Student: The target is an NAD/NADP transhydrogenase alpha subunit-like protein from Azospirillaceae.

Target sequence: MLDFRTHDDSMGQSTPTIEPSDSRHVIALAAGVPKVATVPTGARRVLISATADVWLQYGAAAALPTGDVLTGSAPELNPSARMVKGIPSLGLVSATECLVNLCFYG

Starting minibinder: SELERLLEALIAAIEAGDSAAIIQSMSQMIQFLADSDDRDYEEAADRLRAYHAEAVRMYNEDGGKDFKAYKEIADRFLEEFRRVLRRNS

Predicted complex (target, then binder):
């Protein structure tokens, strides 16, 4: 699994670019139907995108919030990038049929 | 003891017949072991990931309805975790 690192330009300066992940996953969600994605062994970082709003839960199945969740355990709406070392799964759910793209790095 | 609390949570999820709670408990147990600075715990976490991955695949296929199969996987996970506790207690 490729390491998540920046690359230098022709002048030796670090740039904000990274290589494409070699562990890219797509998960199809039906509206309101949760799925769980396995985090690959050795993954430490994930880039996340989706074709509609998506809720993520870490290490558990996700559920759509139906009101206030003030315990600190709410699923996260539309995270873009997260550290996932030691987290074996990502719970996914959307109110809308969509595709979720997960790109894992070491 | 955090390991004992995690063990009790998985047992409770199995007794409740709650497939999502089983996956959550397995994830918490794996994360605890993987976050340690102990190589034996990290290796145990890697072994336990296989059981968790199988439970996840089944959850995505049937939504947790075939609990008998989940229970078998969860029992094997639990047996392995208890083995880790005995070696390091």
């Amino acid at each position: 699994m490729l390491d998540f690192r920046t690359h230098d330009d022709s002048m030796g300066q670090s740039t904000p670019t990274i290589e494409p992940s070699d562990s890219r996953h797509v998960i199809a969600l039906a509206a309101g139907v949760p799925k769980v994605a396995t985090v690959p062994t050795g993954a430490r970082r994930v880039l996340i995108s989706a074709t509609a709003d998506v809720w993520l839960q870490y290490g558990a199945a996700a559920a759509l919030p139906t009101g206030d969740v003030l315990t600190g355990s709410a699923p996260e709406l539309n995270p873009s990038a997260r550290m996932v070392k030691g987290i074996p799964s990502l719970g996914l759910v959307s109110a809308t049929e969509c595709l979720v793209n997960l790109c894992f790095y070491g | 003891s955090e390991l004992e609390r995690l063990l009790e949570a998985l047992i409770a999820a199995i007794e409740a017949g709650d497939s999502a709670a089983i996956i959550q408990s397995m994830s918490q147990m794996i994360q605890f072991l993987a976050d340690s600075d102990d190589r034996d715990y990290e290796e145990a976490a890697d072994r336990l990931r296989a059981y968790h991955a199988e439970a996840v695949r089944m959850y995505n296929e049937d939504g947790g309805k075939d609990f008998k199969a989940y229970k078998e996987i969860a029992d094997r996970f639990l047996e392995e975790f208890r083995r880790v506790l005995r070696r390091n207690s």

Tutor: All the structures and outcomes we discuss are computed predictions, plausible but unverified by measurement.

Student: Would the S27Y/R49S/N60F design bind better or worse than our starting template?

Tutor: Worse, the prediction says. In the template, binder Ser27 on helix 2 hydrogen-bonds to the target's Ser89 and Gly59 backbone. On helix 3, Arg49 and Asn60 bond to the backbone of target Val39 and Val36, respectively. The variant has no reliable placement, perhaps because it disturbs all these bonds at once.

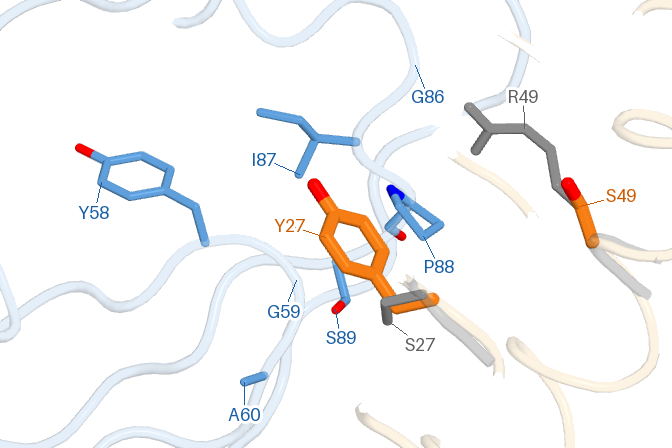
S27Y and R49S overlaid on the template near target Gly59, Pro88 and Ser89, with old side chains gray, new ones orange and target residues blue. Only one of the repeated predictions is pictured each time, with dashes for its possible hydrogen bonds; the text follows the consensus of the predictions, so the two can differ.

Student: After Q24V/R49F/A53P, does the binder bind more or less avidly?

Tutor: Less avidly, as modelled, and its position is uncertain. Binder Gln24 normally rests on target Ala60, and Ala53 grazes target Thr38. Phenylalanine cannot supply the side-chain hydrogen bond of Arg49, and proline may distort helix 3.

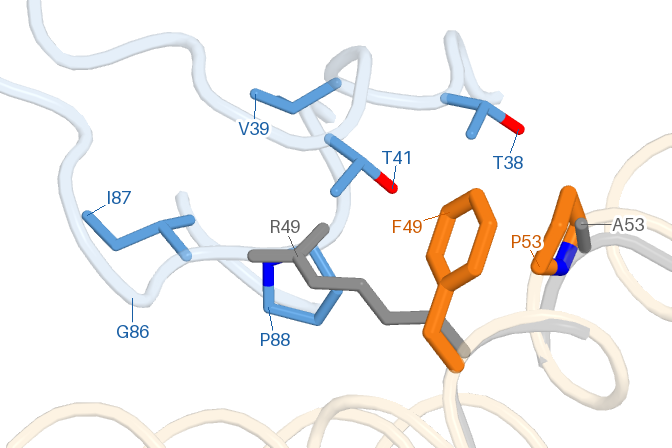
R49F and A53P overlaid on the template near target Thr38, Val39 and Pro88.

Student: What's the effect of Q24K/Q31Y on binding?

Tutor: Positive, by prediction, so this becomes the template. On helix 2, Lys24 keeps the contact with target Ala60, while Tyr31 reaches target Ile87 as well as Gly86. Binder His52 also gains a hydrogen bond to target Ser89. The broad ring may cover that loop better than glutamine, though neither mutation is tested alone.

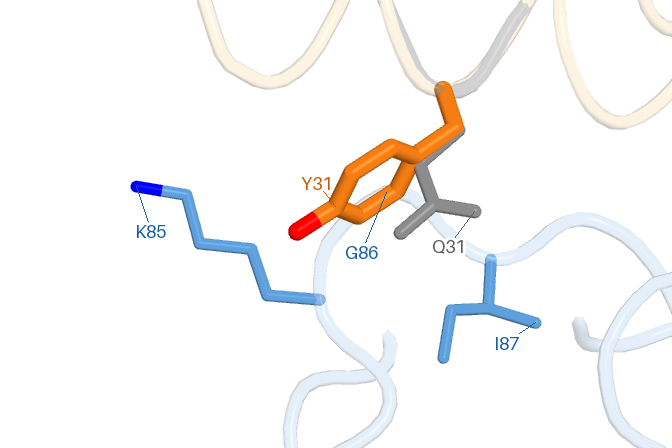
Q31Y beside target Lys85, Gly86 and Ile87.

Student: How would you rate S27A as a change to binding?

Tutor: Most likely beneficial, according to the model, and it is carried forward. Binder Ala27 gives up both of serine's hydrogen bonds but still sits against target Gly59 and Pro88. This is a lone mutation, so those bonds appear dispensable. Alanine favors a helix and has no hydroxyl to strip of water on burial, which may explain the gain.

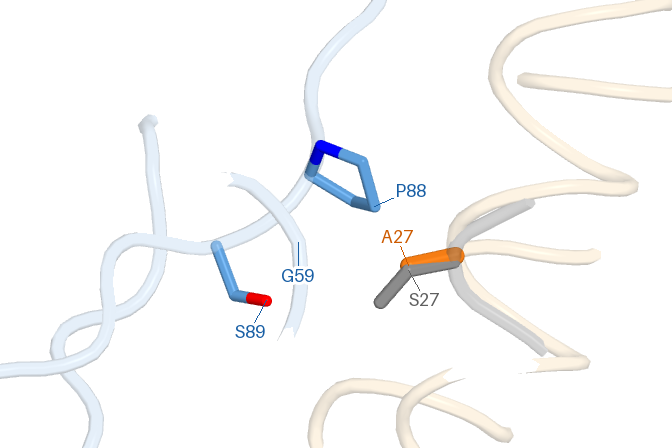
S27A beside target Gly59, Pro88 and Ser89.

Student: Would I23K/Y59E/N60L make the binder better?

Tutor: Probably not; it is predicted to be far worse, with no dependable complex. Binder Ile23 only brushes target Gly59, but Tyr59 lies against target Val36 and Ala61, a nonpolar patch that probably suits glutamate poorly. Leucine also lacks the amide with which Asn60 bonds to the target's backbone.

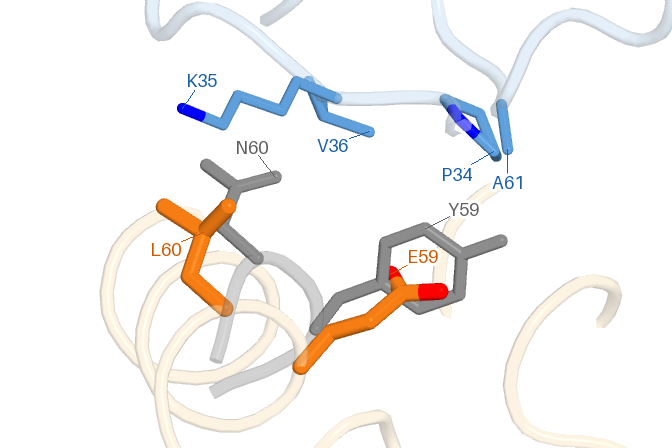
N60L and Y59E overlaid on the template near target Lys35, Val36 and Ala61.

Student: Would A27M/R49Q/Y59E bind better or worse than the template?

Tutor: Far worse in the prediction, which cannot place it with confidence. Methionine may crowd the spot where Ala27 meets target Gly59 and Pro88. Glutamine may fall short of target Val39, Thr41 and Pro88, which Arg49 reaches, and binder position 59 again loses its ring.

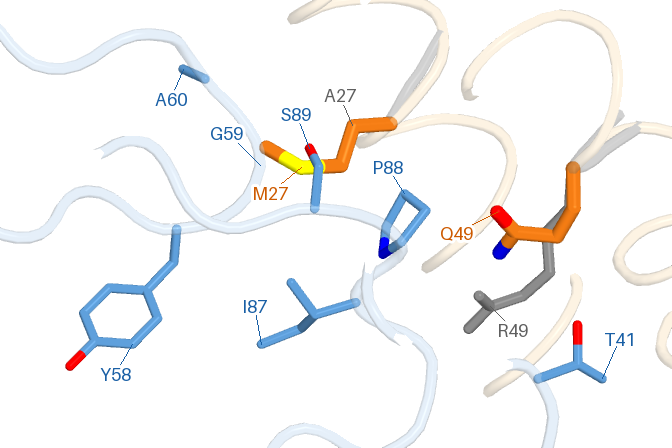
R49Q and A27M overlaid on the template near target Thr41, Gly59 and Pro88.

Student: After Y31L/H52Q/N60L, is binding more or less avid?

Tutor: Much less avid, the model suggests. The mutations replace the Tyr31 ring on target Gly86 and Ile87, the His52 ring on target Pro88 and Ser89, and the Asn60 amide bonded to target Val36. Without a trustworthy structure, I cannot say which change matters most.

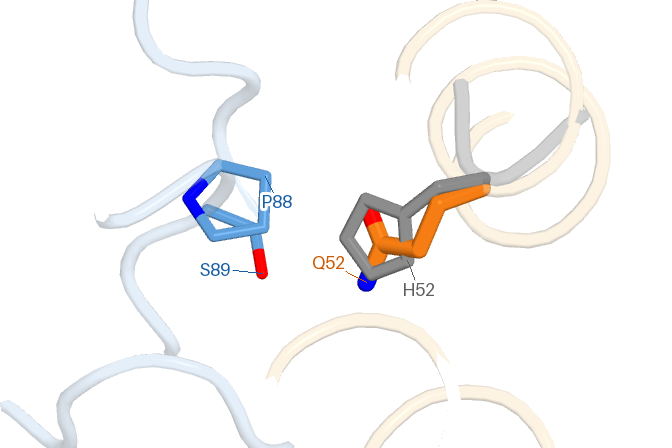
H52Q overlaid on the template near target Pro88 and Ser89.

Student: What does R49L/H52L/V56I do to binding?

Tutor: The predicted effect is negative, strongly so, and no clear binding mode emerges. Leucines cannot reproduce the hydrogen bonds from binder Arg49 and His52 to target Val39 and Ser89. That seems a likelier cause than slightly enlarging binder Val56, which touches target Val36.

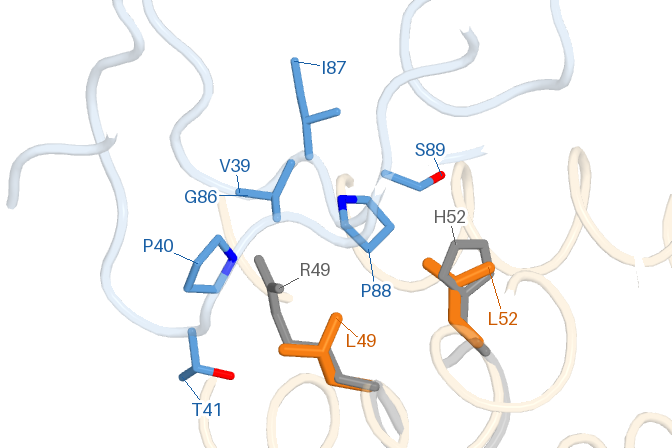
R49L and H52L overlaid on the template near target Val39, Pro88 and Ser89.

Student: How does I30N/A34D/R49E rate?

Tutor: Very harmful to predicted binding, with the docking left unresolved. Binder Ile30 and Arg49 both lean on target Pro88, and Ala34 skims target Gly86. Asparagine and aspartate bring polar groups to that loop, where burial may be costly. Glutamate, unlike arginine, cannot donate a hydrogen bond to the backbone of target Val39.

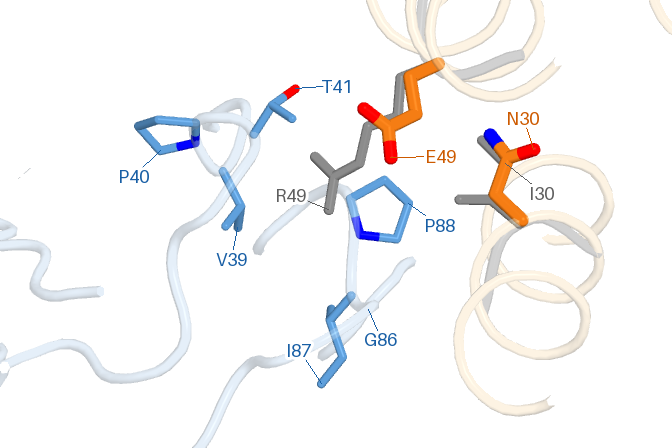
R49E and I30N overlaid on the template near target Val39, Gly86 and Pro88.

Student: Would I22V/D35M/Y59W improve the binder?

Tutor: Probably, yes; it is predicted to be better and becomes the template. Binder Trp59 keeps tyrosine's contacts with target Val36 and Ala61 and adds Pro34 and Lys35. Binder Met35 meets target Lys85, where aspartate had no lasting contact, while position 22 stays off the interface. Wider nonpolar packing plausibly helps, but the credit cannot be divided.

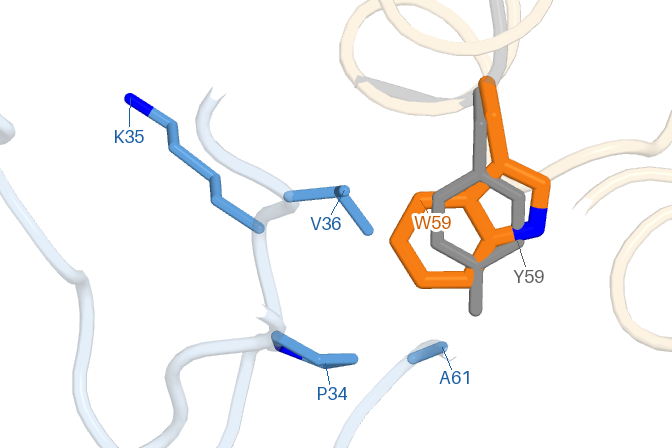
Y59W beside target Pro34, Lys35, Val36 and Ala61.

Student: Would V56I/I73V/F81Y bind better or worse than that template?

Tutor: Better, as computed, and all three are carried forward. Binder Ile56 retains target Val36 and reaches Thr38 on the same strand. Positions 73 and 81, on helix 4, make no consistent target contact, though they could affect the fold. V56I also appeared in the poor design with R49L/H52L, which casts more suspicion on those leucines.

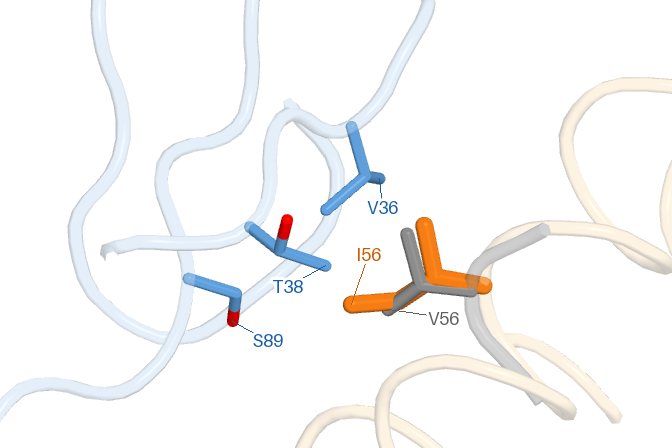
V56I beside target Val36, Thr38 and Ser89.

Student: After M58I/K68P/R82E, does the binder hold on more or less avidly?

Tutor: Less avidly, by prediction. None of these positions steadily touches the target before or after, so contacts don't explain it. Proline in helix 4 or the altered charges might unsettle the binder itself.

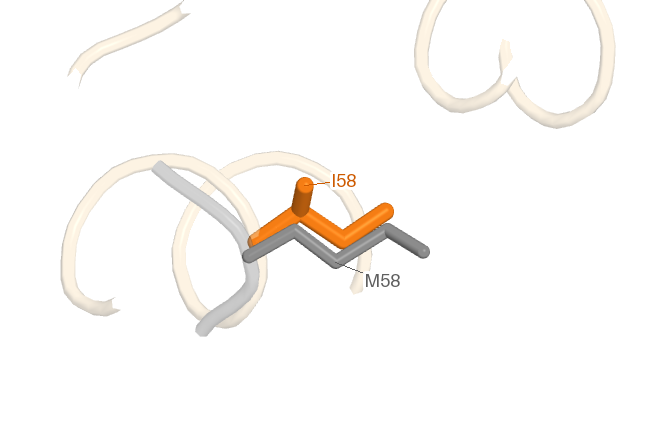
M58I, with no target residue close enough to draw.

Student: What's the effect of M26Q/D37E/E72R?

Tutor: Neutral, in the model, so the template stays. These binder positions lie in helix 2, a loop and helix 4, and neither the old nor the new side chains engage the target consistently.

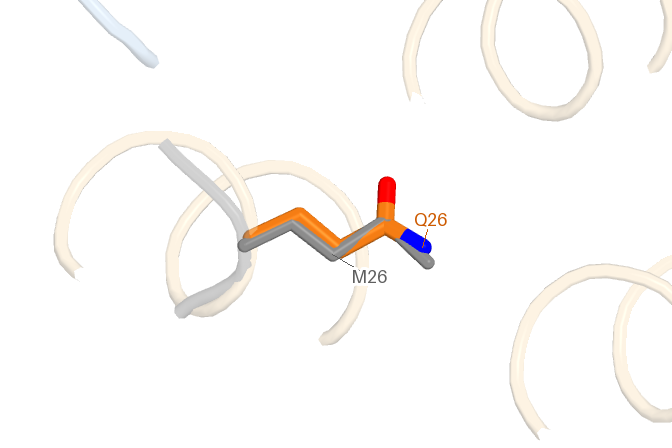
M26Q, with no target residue within drawing range.

Student: How would you rate K24N/H52Q?

Tutor: Most likely harmful, the prediction says. Binder Asn24 stays on target Ala60 and even adds a hydrogen bond to the Ala61 backbone. Binder Gln52 still touches target Pro88 and bonds to Ser89, but no longer packs against that serine. The fit of the histidine ring may be worth more than an extra bond, although losing Lys24 could also be responsible.

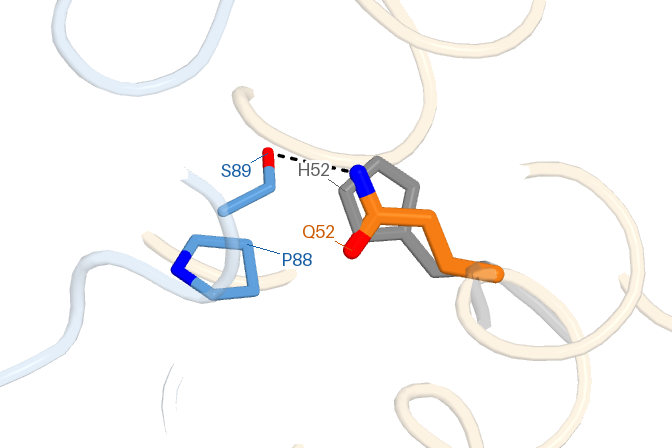
H52Q beside target Pro88 and Ser89.

Student: Would I23K/K24N/D46S make the binder better?

Tutor: Probably not; it looks far worse in the model. Binder Lys23 shifts a glancing contact from target Gly59 and Ala60 to Val36 and Ala61. Asn24 remains on target Ala60, and Ser46, like aspartate, hardly reaches target Thr41. Elsewhere, binder Asn60 gains packing against target Val36, but His52 loses both its packing and its bond with target Ser89. That indirect loss may contribute, although this design also shares K24N with the previous one.

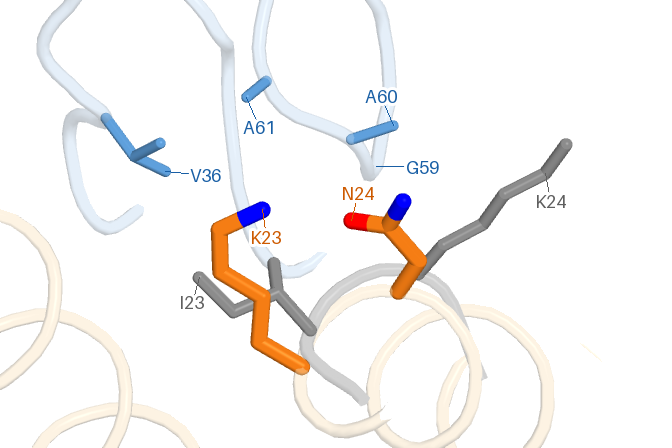
K24N and I23K beside target Val36, Gly59, Ala60 and Ala61.

Student: Would M35Y/R49K/I56Y bind better or worse than the template?

Tutor: It is expected to bind far worse, and no convincing arrangement appears. Tyrosines may be too bulky where Met35 meets target Lys85 and Ile56 meets target Val36 and Thr38. Lysine preserves the charge of Arg49, but lacks the reach and flat guanidinium group that may suit the bond to target Val39.

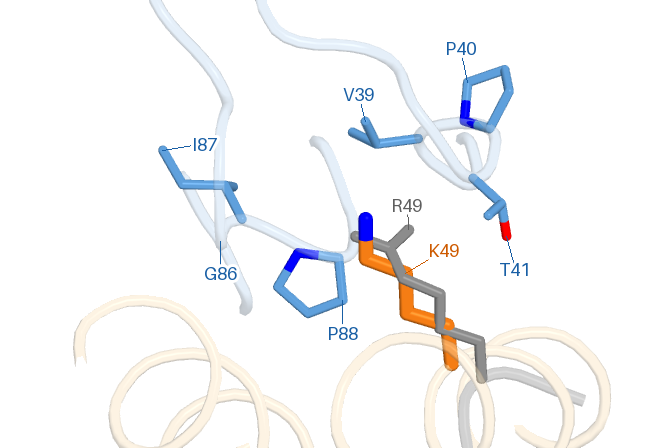
R49K near target Val39, Thr41 and Pro88.

Student: After R49K/I56E/N60H, is binding more or less avid?

Tutor: Far less avid, as predicted, again without a settled position. Both binder side chains that bond to the target's backbone, Arg49 and Asn60, are replaced, and glutamate puts a charge where Ile56 covers target Val36. Any of these could hurt, so lysine alone cannot be blamed.

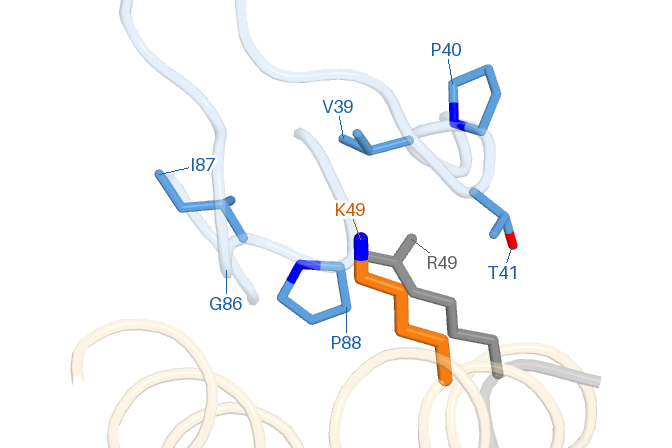
R49K with target Val39, Pro40, Thr41 and Pro88.

Student: And the effect of Y70M/L85V?

Tutor: Neutral, by prediction, and the template is unchanged. Both positions are on binder helix 4, without a persistent target contact in either design.

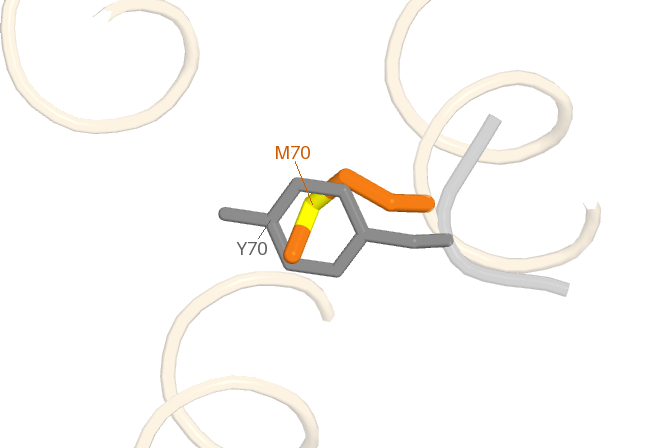
Y70M, with no target residue near enough to show.

Student: Which design is best overall?

Tutor: The one carrying I22V/Q24K/S27A/Q31Y/D35M/V56I/Y59W/I73V/F81Y. It is predicted to be far better than the start, and its interface is modelled with confidence.

Final sequence: SELERLLEALIAAIEAGDSAAVIKSMAQMIYFLAMSDDRDYEEAADRLRAYHAEAIRMWNEDGGKDFKAYKEVADRFLEEYRRVLRRNS

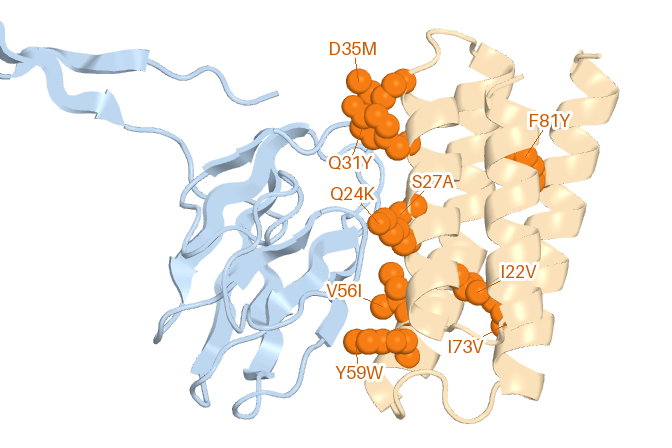
The final complex, with the target pale blue, the binder pale orange and side chains that differ from the start as orange spheres.

Student: So what does this target want from a binder?

Tutor: The predictions favor close packing from two helices, with a few hydrogen bonds. On helix 2, they favor small Ala27 against target Gly59 and Pro88, the only gain traced to a single mutation. Around it, nonpolar Ile30 meets target Pro88, aromatic Tyr31 covers target Gly86 and Ile87, and the long chains of Lys24 and Met35 reach target Ala60 and Lys85.

On helix 3, they favor Arg49 and Asn60 for bonding to the backbone of target Val39 and Val36, and the His52 ring against target Pro88 and Ser89. Branched Ile56 and aromatic Trp59 share target Val36 and extend to Thr38 and Ala61, respectively. The tryptophan's contacts with target Pro34 and Lys35 do not persist in the final model.

They disfavor replacing binder Arg49, His52 or Asn60, as well as bulk at 27, asparagine at 24 or 30, lysine at 23, glutamate at 56 or 59, tyrosine at 56, and proline in the helices. Each of those warnings comes from combined mutations, so it is less certain for any one position.